Fitting a Minibinder to a Rieske Domain

A surface that mixes nonpolar side chains with carboxylates and exposed backbone poses a chemical problem. Covering its nonpolar atoms also displaces water from their polar neighbors, which then need new partners. The site considered here was such a surface, on a Rieske (2Fe-2S) domain protein from Chloroflexota. None of the binders was made or tested, and all structures and binding effects are predictions.

Target sequence: MADFVRLATIHDLPDGGMRAVEYNGRRIALFRAGETIYATDDICSHDYAELSDGFFDPDDCTVECPLHGSRFDVRTGRPLTLPAVMPIEVFEVQRQGDDVLVRIG

Starting binder, 82 residues: MKKRFIIESKLLVRPIEGGEAVFKLQLHIKNDDGKEKYAFLKIIIPLKNGSDEISEEDYEKGLEELEEKAKEKVKKVIKELQ

In silico complex, binder last:
Amino acid sequence: MADFVRLATIHDLPDGGMRAVEYNGRRIALFRAGETIYATDDICSHDYAELSDGFFDPDDCTVECPLHGSRFDVRTGRPLTLPAVMPIEVFEVQRQGDDVLVRIG
Amino acid sequence: MKKRFIIESKLLVRPIEGGEAVFKLQLHIKNDDGKEKYAFLKIIIPLKNGSDEISEEDYEKGLEELEEKAKEKVKKVIKELQ
């Protein structure tokens, strides 16, 4: 509750889009599927590529890493395909009007 | 005066369970006024003999089908951005 941080406005994140935001040395990826926003670490757990440079599918809420093609469920952080076997961190997101708030801690 | 449009695309093609492949295309269309829109297309095609690898023939078939759908989508978006 008190540890939510405003990382973006909805106007900077088109439907189906991705955006990376840096906060306190952490690189966080935001994903938009309709009116729902998801937040994860931007760094792929396998190859340390930036997930925000990959391919986000808003229909099934998966992101595919640009380097080796590992897929992750952005809702849970779970890896869906090899070579990744470790989850990525996910963060709680709230919207207040047009503001995108993320719980980072 | 005619406006220019810049179209950027990302294409993902991969096999999926059941001897099929998915082709996903993201289009990012911008005009000279800075108006922009994203469009998404997805097709699924069967792979030859239920393979888990995409042959050149399967890839070409998928691209041909996707290209036709993309042309229609681009026309619609260009009209909307005029």

Each round mutated the best binder so far, called the parent, and compared the variant with it. The starting binder could not be placed reliably on the target.

Round 1 changed leucine 12 to isoleucine in a loop, arginine 14 to lysine in strand 2, and phenylalanine 40 to aspartate in strand 4. The variant was predicted to bind more weakly. Neither it nor the parent had a dependable pose, so contacts could not explain the loss.

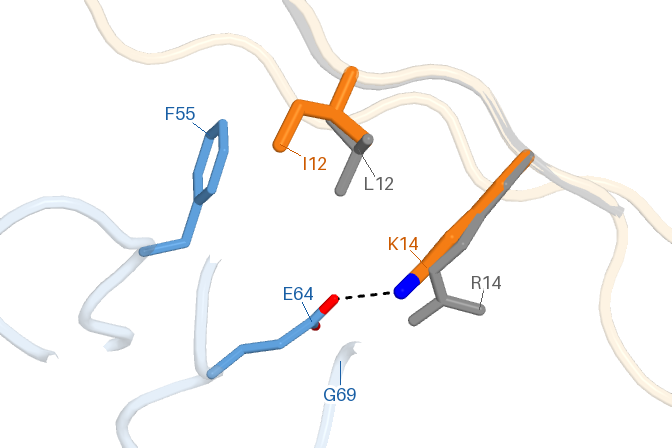
Arginine 14 to lysine and leucine 12 to isoleucine near target Phe55, Glu64 and Gly69, with the old binder laid onto the new pose (old side chains gray, new orange, target blue). Throughout, dashed lines are the polar contacts of just the one model drawn; some don't hold up in repeat predictions, and the text doesn't count them.

Round 2 changed leucine 25 to alanine in strand 3. The mutation was predicted to be tolerated, with binding about the same. Trimming this side chain left the binding mode unresolved, and the parent was kept.

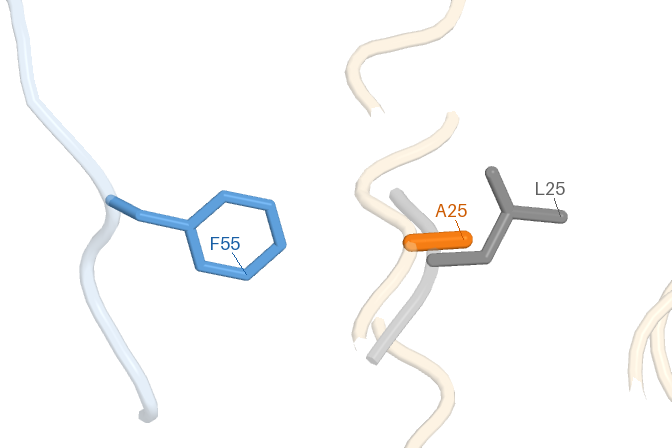
Leucine 25 to alanine, with target Phe55.

Round 3 changed arginine 14 to tyrosine and, in strand 4, tyrosine 38 to asparagine and lysine 42 to valine. Computed binding went down. Two positive charges were removed, but with placement still uncertain, no particular interaction could be blamed.

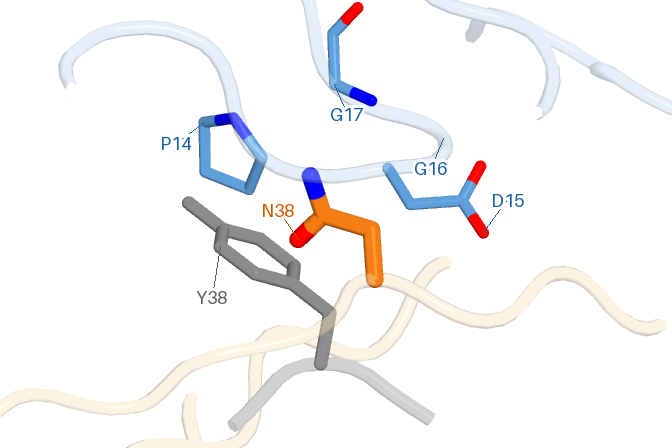
Tyrosine 38 to asparagine, with target Pro14, Asp15, Gly16 and Gly17.

Round 4 changed lysine 24 to proline in strand 3. The predicted effect was positive, and the variant became the parent. A well-defined complex emerged, with the binder's Pro24 lying against the target's Phe55. Proline is often unwelcome in a strand because it lacks a backbone NH. Here its compact, rigid ring may have given the aromatic side chain a better surface to rest on than flexible lysine did.

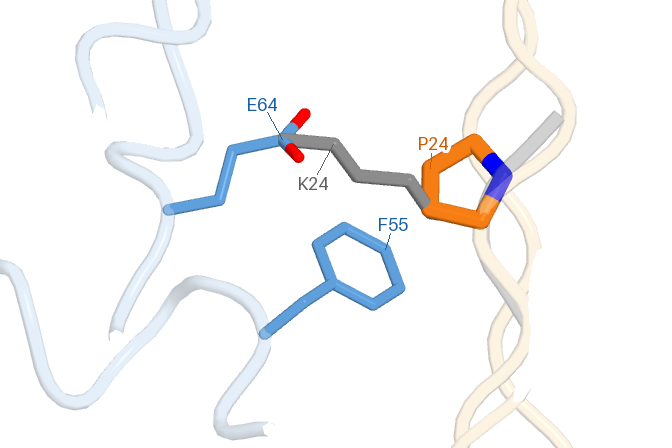
Lysine 24 to proline near target Phe55 and Glu64, with the old binder laid onto the new pose.

Round 5 changed arginine 14 to phenylalanine. This variant scored below the parent in predicted binding. The binder's Arg14 had formed a salt bridge with the target's Glu64, and without it the pose became unreliable. This parent apparently depended on that charge pair to hold its position.

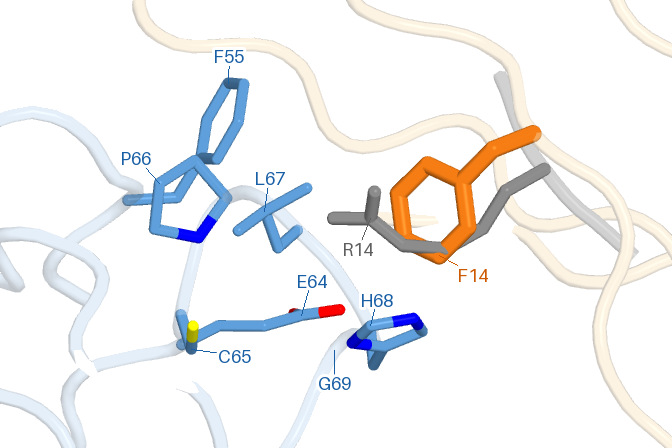
Arginine 14 to phenylalanine, with target Phe55 and Glu64 through Gly69.

Round 6 changed leucine 11 to phenylalanine in strand 1, leucine 12 to methionine, leucine 25 to tyrosine, and glutamate 36 to lysine in strand 4. Together they were predicted to be damaging. In the parent, Leu12 had rested on target Phe55 and Pro66, Leu11 and Leu25 had grazed Phe55, and Glu36 had lain against target Pro14. The variant had no convincing placement, and the effects of added bulk and reversed charge could not be separated.

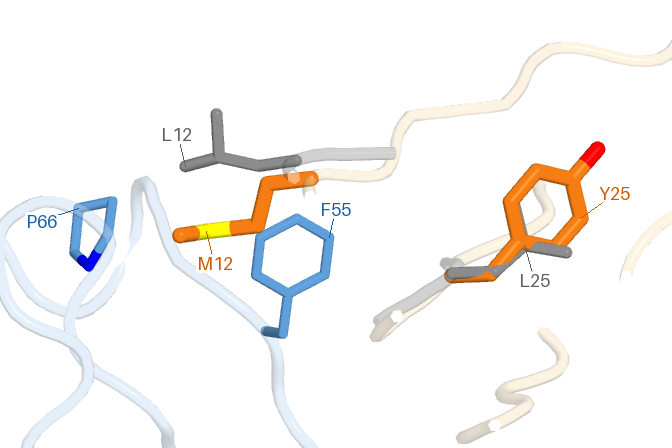
Leucine 12 to methionine and leucine 25 to tyrosine, with target Phe55 and Pro66.

Round 7 changed valine 22 to arginine in strand 3, leucine 25 to glutamine, and phenylalanine 40 to tyrosine. The variant was predicted to bind more tightly, and all three mutations were carried forward. Val22 had made no lasting contact, whereas Arg22 formed a salt bridge with target Glu64 and a hydrogen bond to the backbone of target Gly69, despite approaching the target's positive Arg71.

Tyr40 kept the old ring's contacts with target Phe55, Phe56 and Asp57, and Gln25, like the leucine, only brushed Phe55. The binder's unchanged Gln26 gained a hydrogen bond to the Phe56 backbone. The new polar interactions offered a plausible explanation, although no mutation was tested alone.

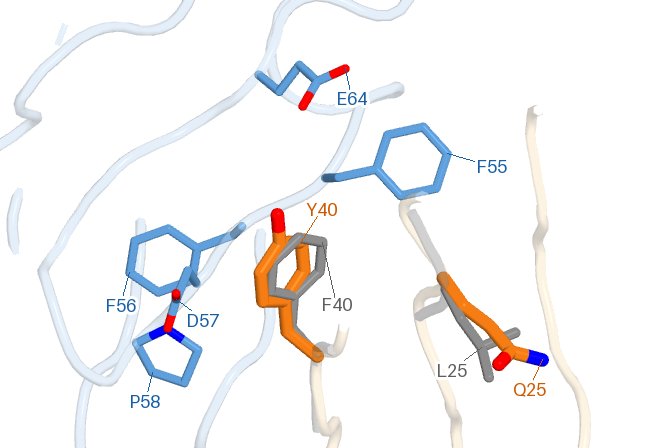
Phenylalanine 40 to tyrosine and leucine 25 to glutamine, with target Phe55 through Pro58 and Glu64.

Round 8 changed leucine 11 to phenylalanine, leucine 12 to alanine, arginine 14 to phenylalanine, and isoleucine 43 to valine in strand 4. Computed binding went up, making this the new parent. The binder's Phe14 gave up arginine's salt bridge to target Glu64 and its hydrogen bonds to the backbone of Pro66 and Leu67. Instead it settled against target Glu64, Pro66, His68 and Gly69. Ala12 still contacted target Phe55, Phe11 only skimmed it, and Gln26 lost its packing against it. Position 43 stayed out of the interface.

The same mutation at position 14 had been predicted to be damaging in round 5. One reading was that Arg22 now supplied the partner for target Glu64, freeing position 14 to cover the neighboring loop, though the accompanying mutations may also have mattered.

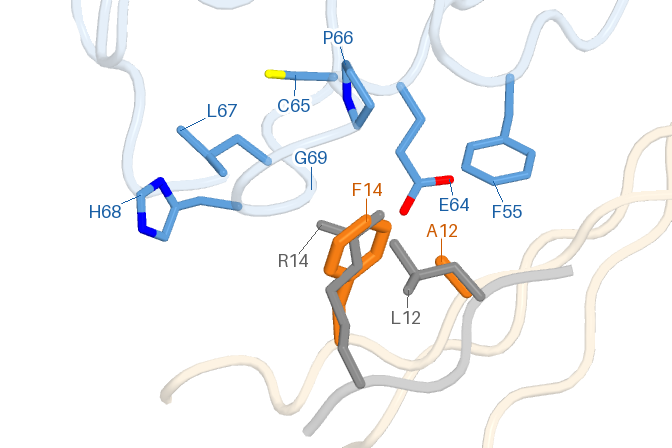
Arginine 14 to phenylalanine and leucine 12 to alanine, with target Phe55 and Glu64 through Gly69.

Round 9 changed alanine 12 to serine, glutamate 36 to aspartate, and tyrosine 40 to tryptophan. The predicted effect was strongly negative. The parent's residues had contacted target Phe55, Pro14 and the Phe55 to Asp57 stretch, respectively, but the variant could not be positioned with confidence. A hydroxyl beside the aromatic patch, a shorter reach or an oversized ring could each have contributed.

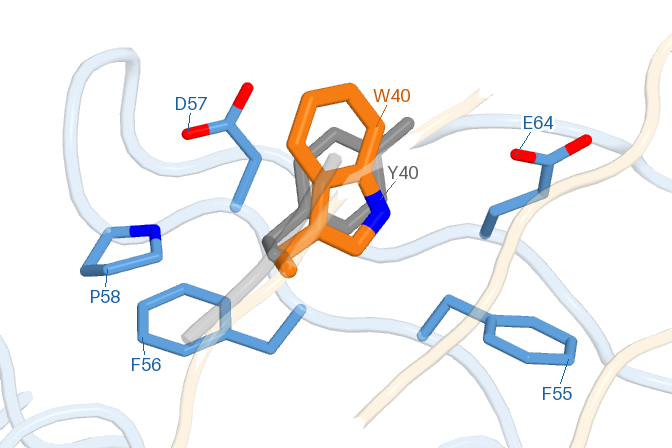
Tyrosine 40 to tryptophan, with target Phe55 through Pro58 and Glu64.

Round 10 changed lysine 10 to tyrosine in strand 1, phenylalanine 14 to asparagine, proline 24 to isoleucine, and tyrosine 38 to leucine. Computed binding fell sharply, and no trustworthy pose remained. The binder's Lys10 had hydrogen-bonded to the backbone of target Asp53 and Gly54 while lying along Phe55. Its Tyr38 had covered target Pro14, Gly16 and Gly17, where the glycines leave room for a flat ring. With the packing of binder Phe14 and Pro24 also altered, the loss had no single identifiable cause.

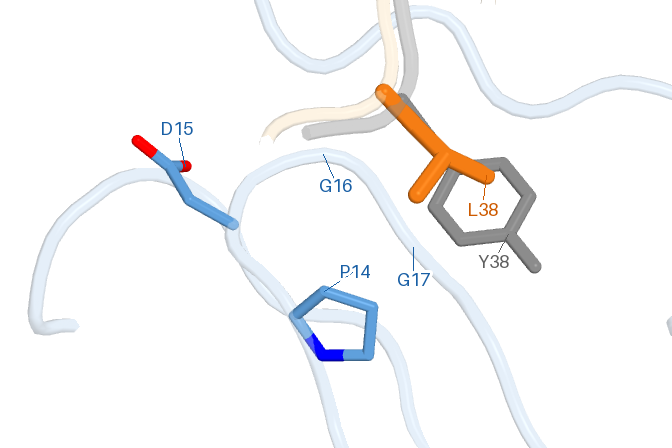
Tyrosine 38 to leucine, with target Pro14 through Gly17.

Round 11 changed proline 24 to leucine, tyrosine 40 to phenylalanine, and valine 77 to isoleucine in the helix. The variant was predicted to bind much more weakly. Yet Leu24 still met target Phe55 and Glu64, Phe40 retained tyrosine's packing partners, and position 77 made no steady contact before or after. The contacts did not account for the drop, though proline's rigidity or tyrosine's hydroxyl may have been missed.

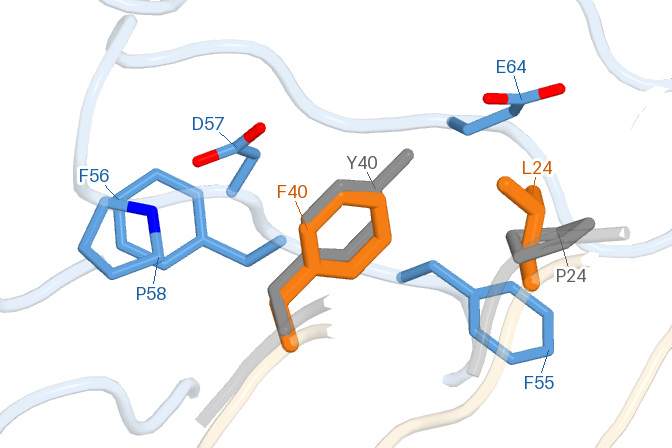
Tyrosine 40 to phenylalanine and proline 24 to leucine, with target Phe55 through Pro58 and Glu64.

Round 12 changed lysine 10 to arginine, phenylalanine 14 to glutamate, and tyrosine 40 to alanine. The combination was predicted to be severely damaging. Arg10 preserved lysine's interactions, but Glu14 replaced a well-packed ring with a negative charge close to target Glu64. Ala40 reached only target Asp57, losing Phe55 and Phe56. Repulsion and lost packing probably outweighed the contact that the binder's Gln26 regained with Phe55.

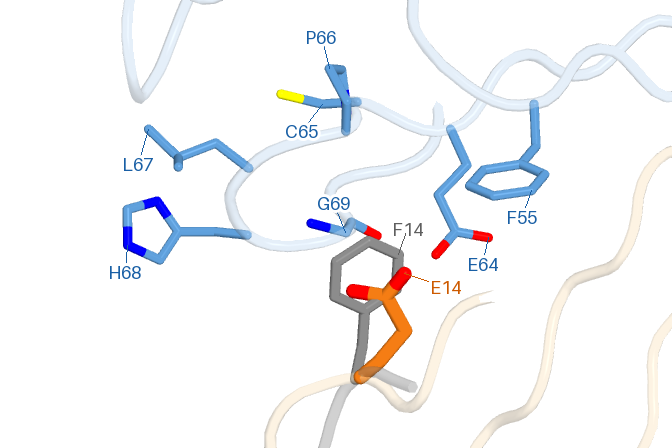
Phenylalanine 14 to glutamate, with target Phe55 and Glu64 through Gly69.

Round 13 changed lysine 10 to asparagine, arginine 22 to glutamine, and tyrosine 38 to methionine. In predicted binding, it scored far below the parent. The shorter Asn10 lost the hydrogen bonds to target Asp53 and Gly54 and scarcely reached Phe55, while neutral Gln22 only grazed target Glu64. Met38 kept tyrosine's contacts, including a backbone-to-backbone hydrogen bond with target Asp15, so suspicion fell on the other two mutations. A new salt bridge from binder Lys42 to Glu64 was not enough to compensate.

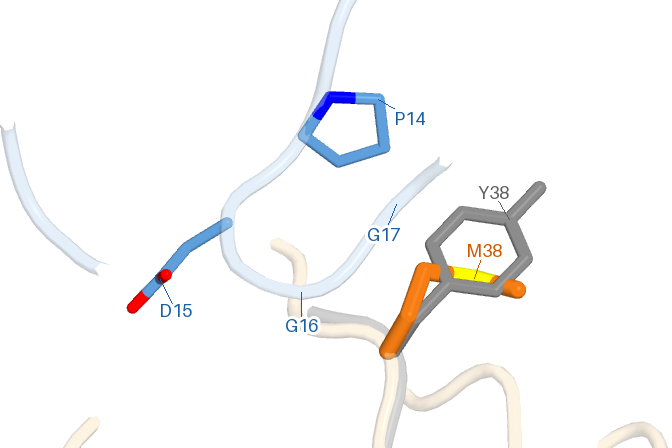
Tyrosine 38 to methionine, with target Pro14 through Gly17.

Round 14 changed glutamine 26 to asparagine in strand 3. Computed binding went down. Asn26 packed against target Phe55 but lacked glutamine's hydrogen bond to the Phe56 backbone. Because the amide was the same and the side chain only one methylene shorter, this single mutation suggested that reach mattered.

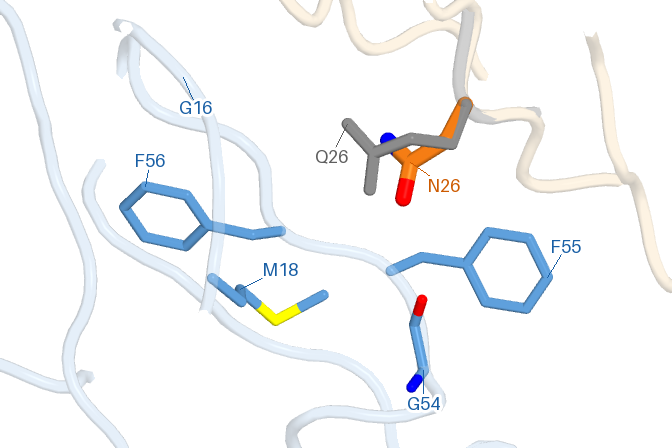
Glutamine 26 to asparagine, with target Gly16, Met18 and Gly54 through Phe56.

Round 15 changed glutamine 26 to asparagine, glutamate 36 to proline, and lysine 73 to tyrosine in the helix. These were predicted to be highly damaging, and the binding mode became uncertain. The drop exceeded that for Asn26 alone, implicating the other mutations. Pro36 may have distorted the strand where glutamate had met target Pro14. Lys73 had made no steady target contact, but an indirect effect of replacing it remained possible.

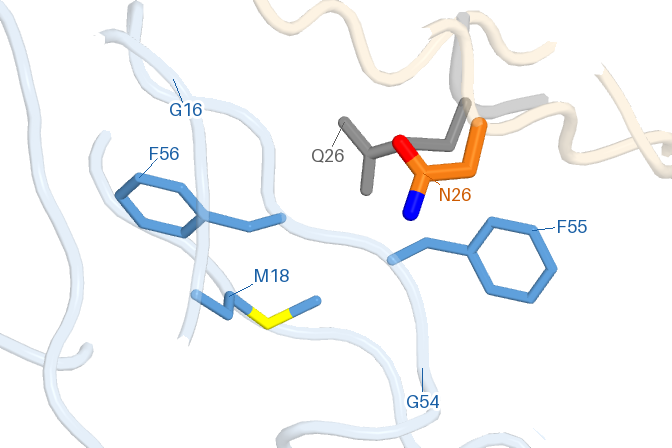
Glutamine 26 to asparagine near target Gly16, Met18 and Gly54 through Phe56, with the variant laid onto the earlier design's pose.

Round 16 changed proline 24 to lysine, restoring the starting residue. The predicted effect was negative. Lys24 still packed against target Phe55 and Glu64 and even added a salt bridge to Glu64, but the binder's Phe14 lost contact with target His68. As in round 4, proline was favored, perhaps because its shape positioned the surrounding residues better. An extra charge pair did not guarantee a better design.

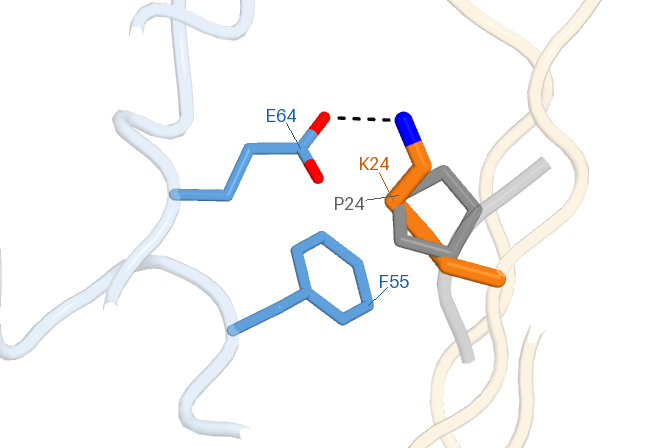
Proline 24 to lysine, with target Phe55 and Glu64.

Round 17 changed arginine 4 to lysine and glutamate 17 to proline, both in loops, and leucine 41 to valine in strand 4. The set was predicted to be advantageous and was retained. Where Glu17 had made no stable contact, Pro17 rested on target Leu82, while the binder's Phe14 lost its packing against target Glu64. Positions 4 and 41 remained outside the interface. The new nonpolar contact, and possibly a stiffer loop, may explain the gain, but proline's contribution was not isolated.

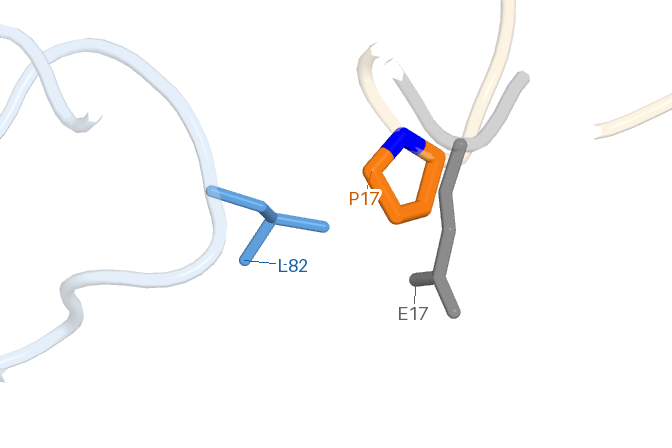
Glutamate 17 to proline, with target Leu82.

This variant was the best overall, with a confidently modelled interface and far better predicted binding than the starting binder. It combined the mutations of rounds 4, 7, 8 and 17.

Final binder: MKKKFIIESKFAVFPIPGGEARFPQQLHIKNDDGKEKYAYVKVIIPLKNGSDEISEEDYEKGLEELEEKAKEKVKKVIKELQ

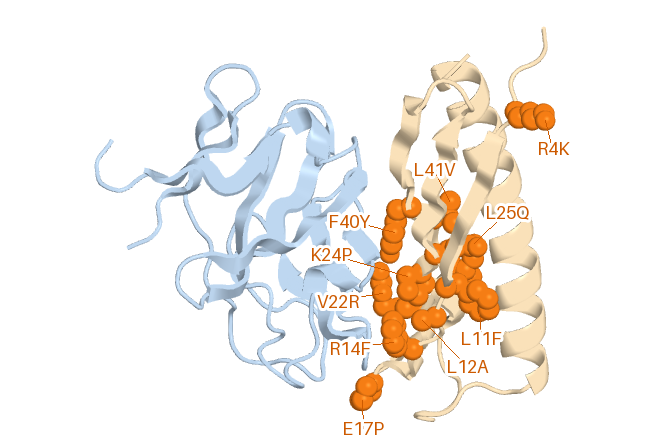
The final complex, with the target pale blue, the binder pale orange, and side chains that differ from the start shown as orange spheres.

The predictions favored a binder that surrounded target Phe55, using Lys10, Ala12, Phe14, Pro24, Gln26 and Tyr40. The clearest preferences, from single mutations, were for compact proline over lysine at position 24 and for an amide at position 26 long enough to reach the target's Phe56 backbone. Position 10 appeared to need a long hydrogen-bond donor for the backbone of target Asp53 and Gly54. Around this center, the binder's Phe14 covered target Pro66, His68 and Gly69, its Pro17 met Leu82, and its Glu36 and Tyr38 lay along the stretch from Pro14 to Gly17.

The favored design also gave partners to the target's carboxylates: Arg22 and the hydrogen-bonding Tyr40 for Glu64, Lys37 for Asp15, and Lys42 for Asp57. The predictions argued against leaving Glu64 without a positive partner and, less firmly because those mutations came in groups, against placing an acid beside it or replacing Tyr40 with a much smaller or larger residue. An aromatic ring at position 14 was favored only in a design where another residue already paired with Glu64.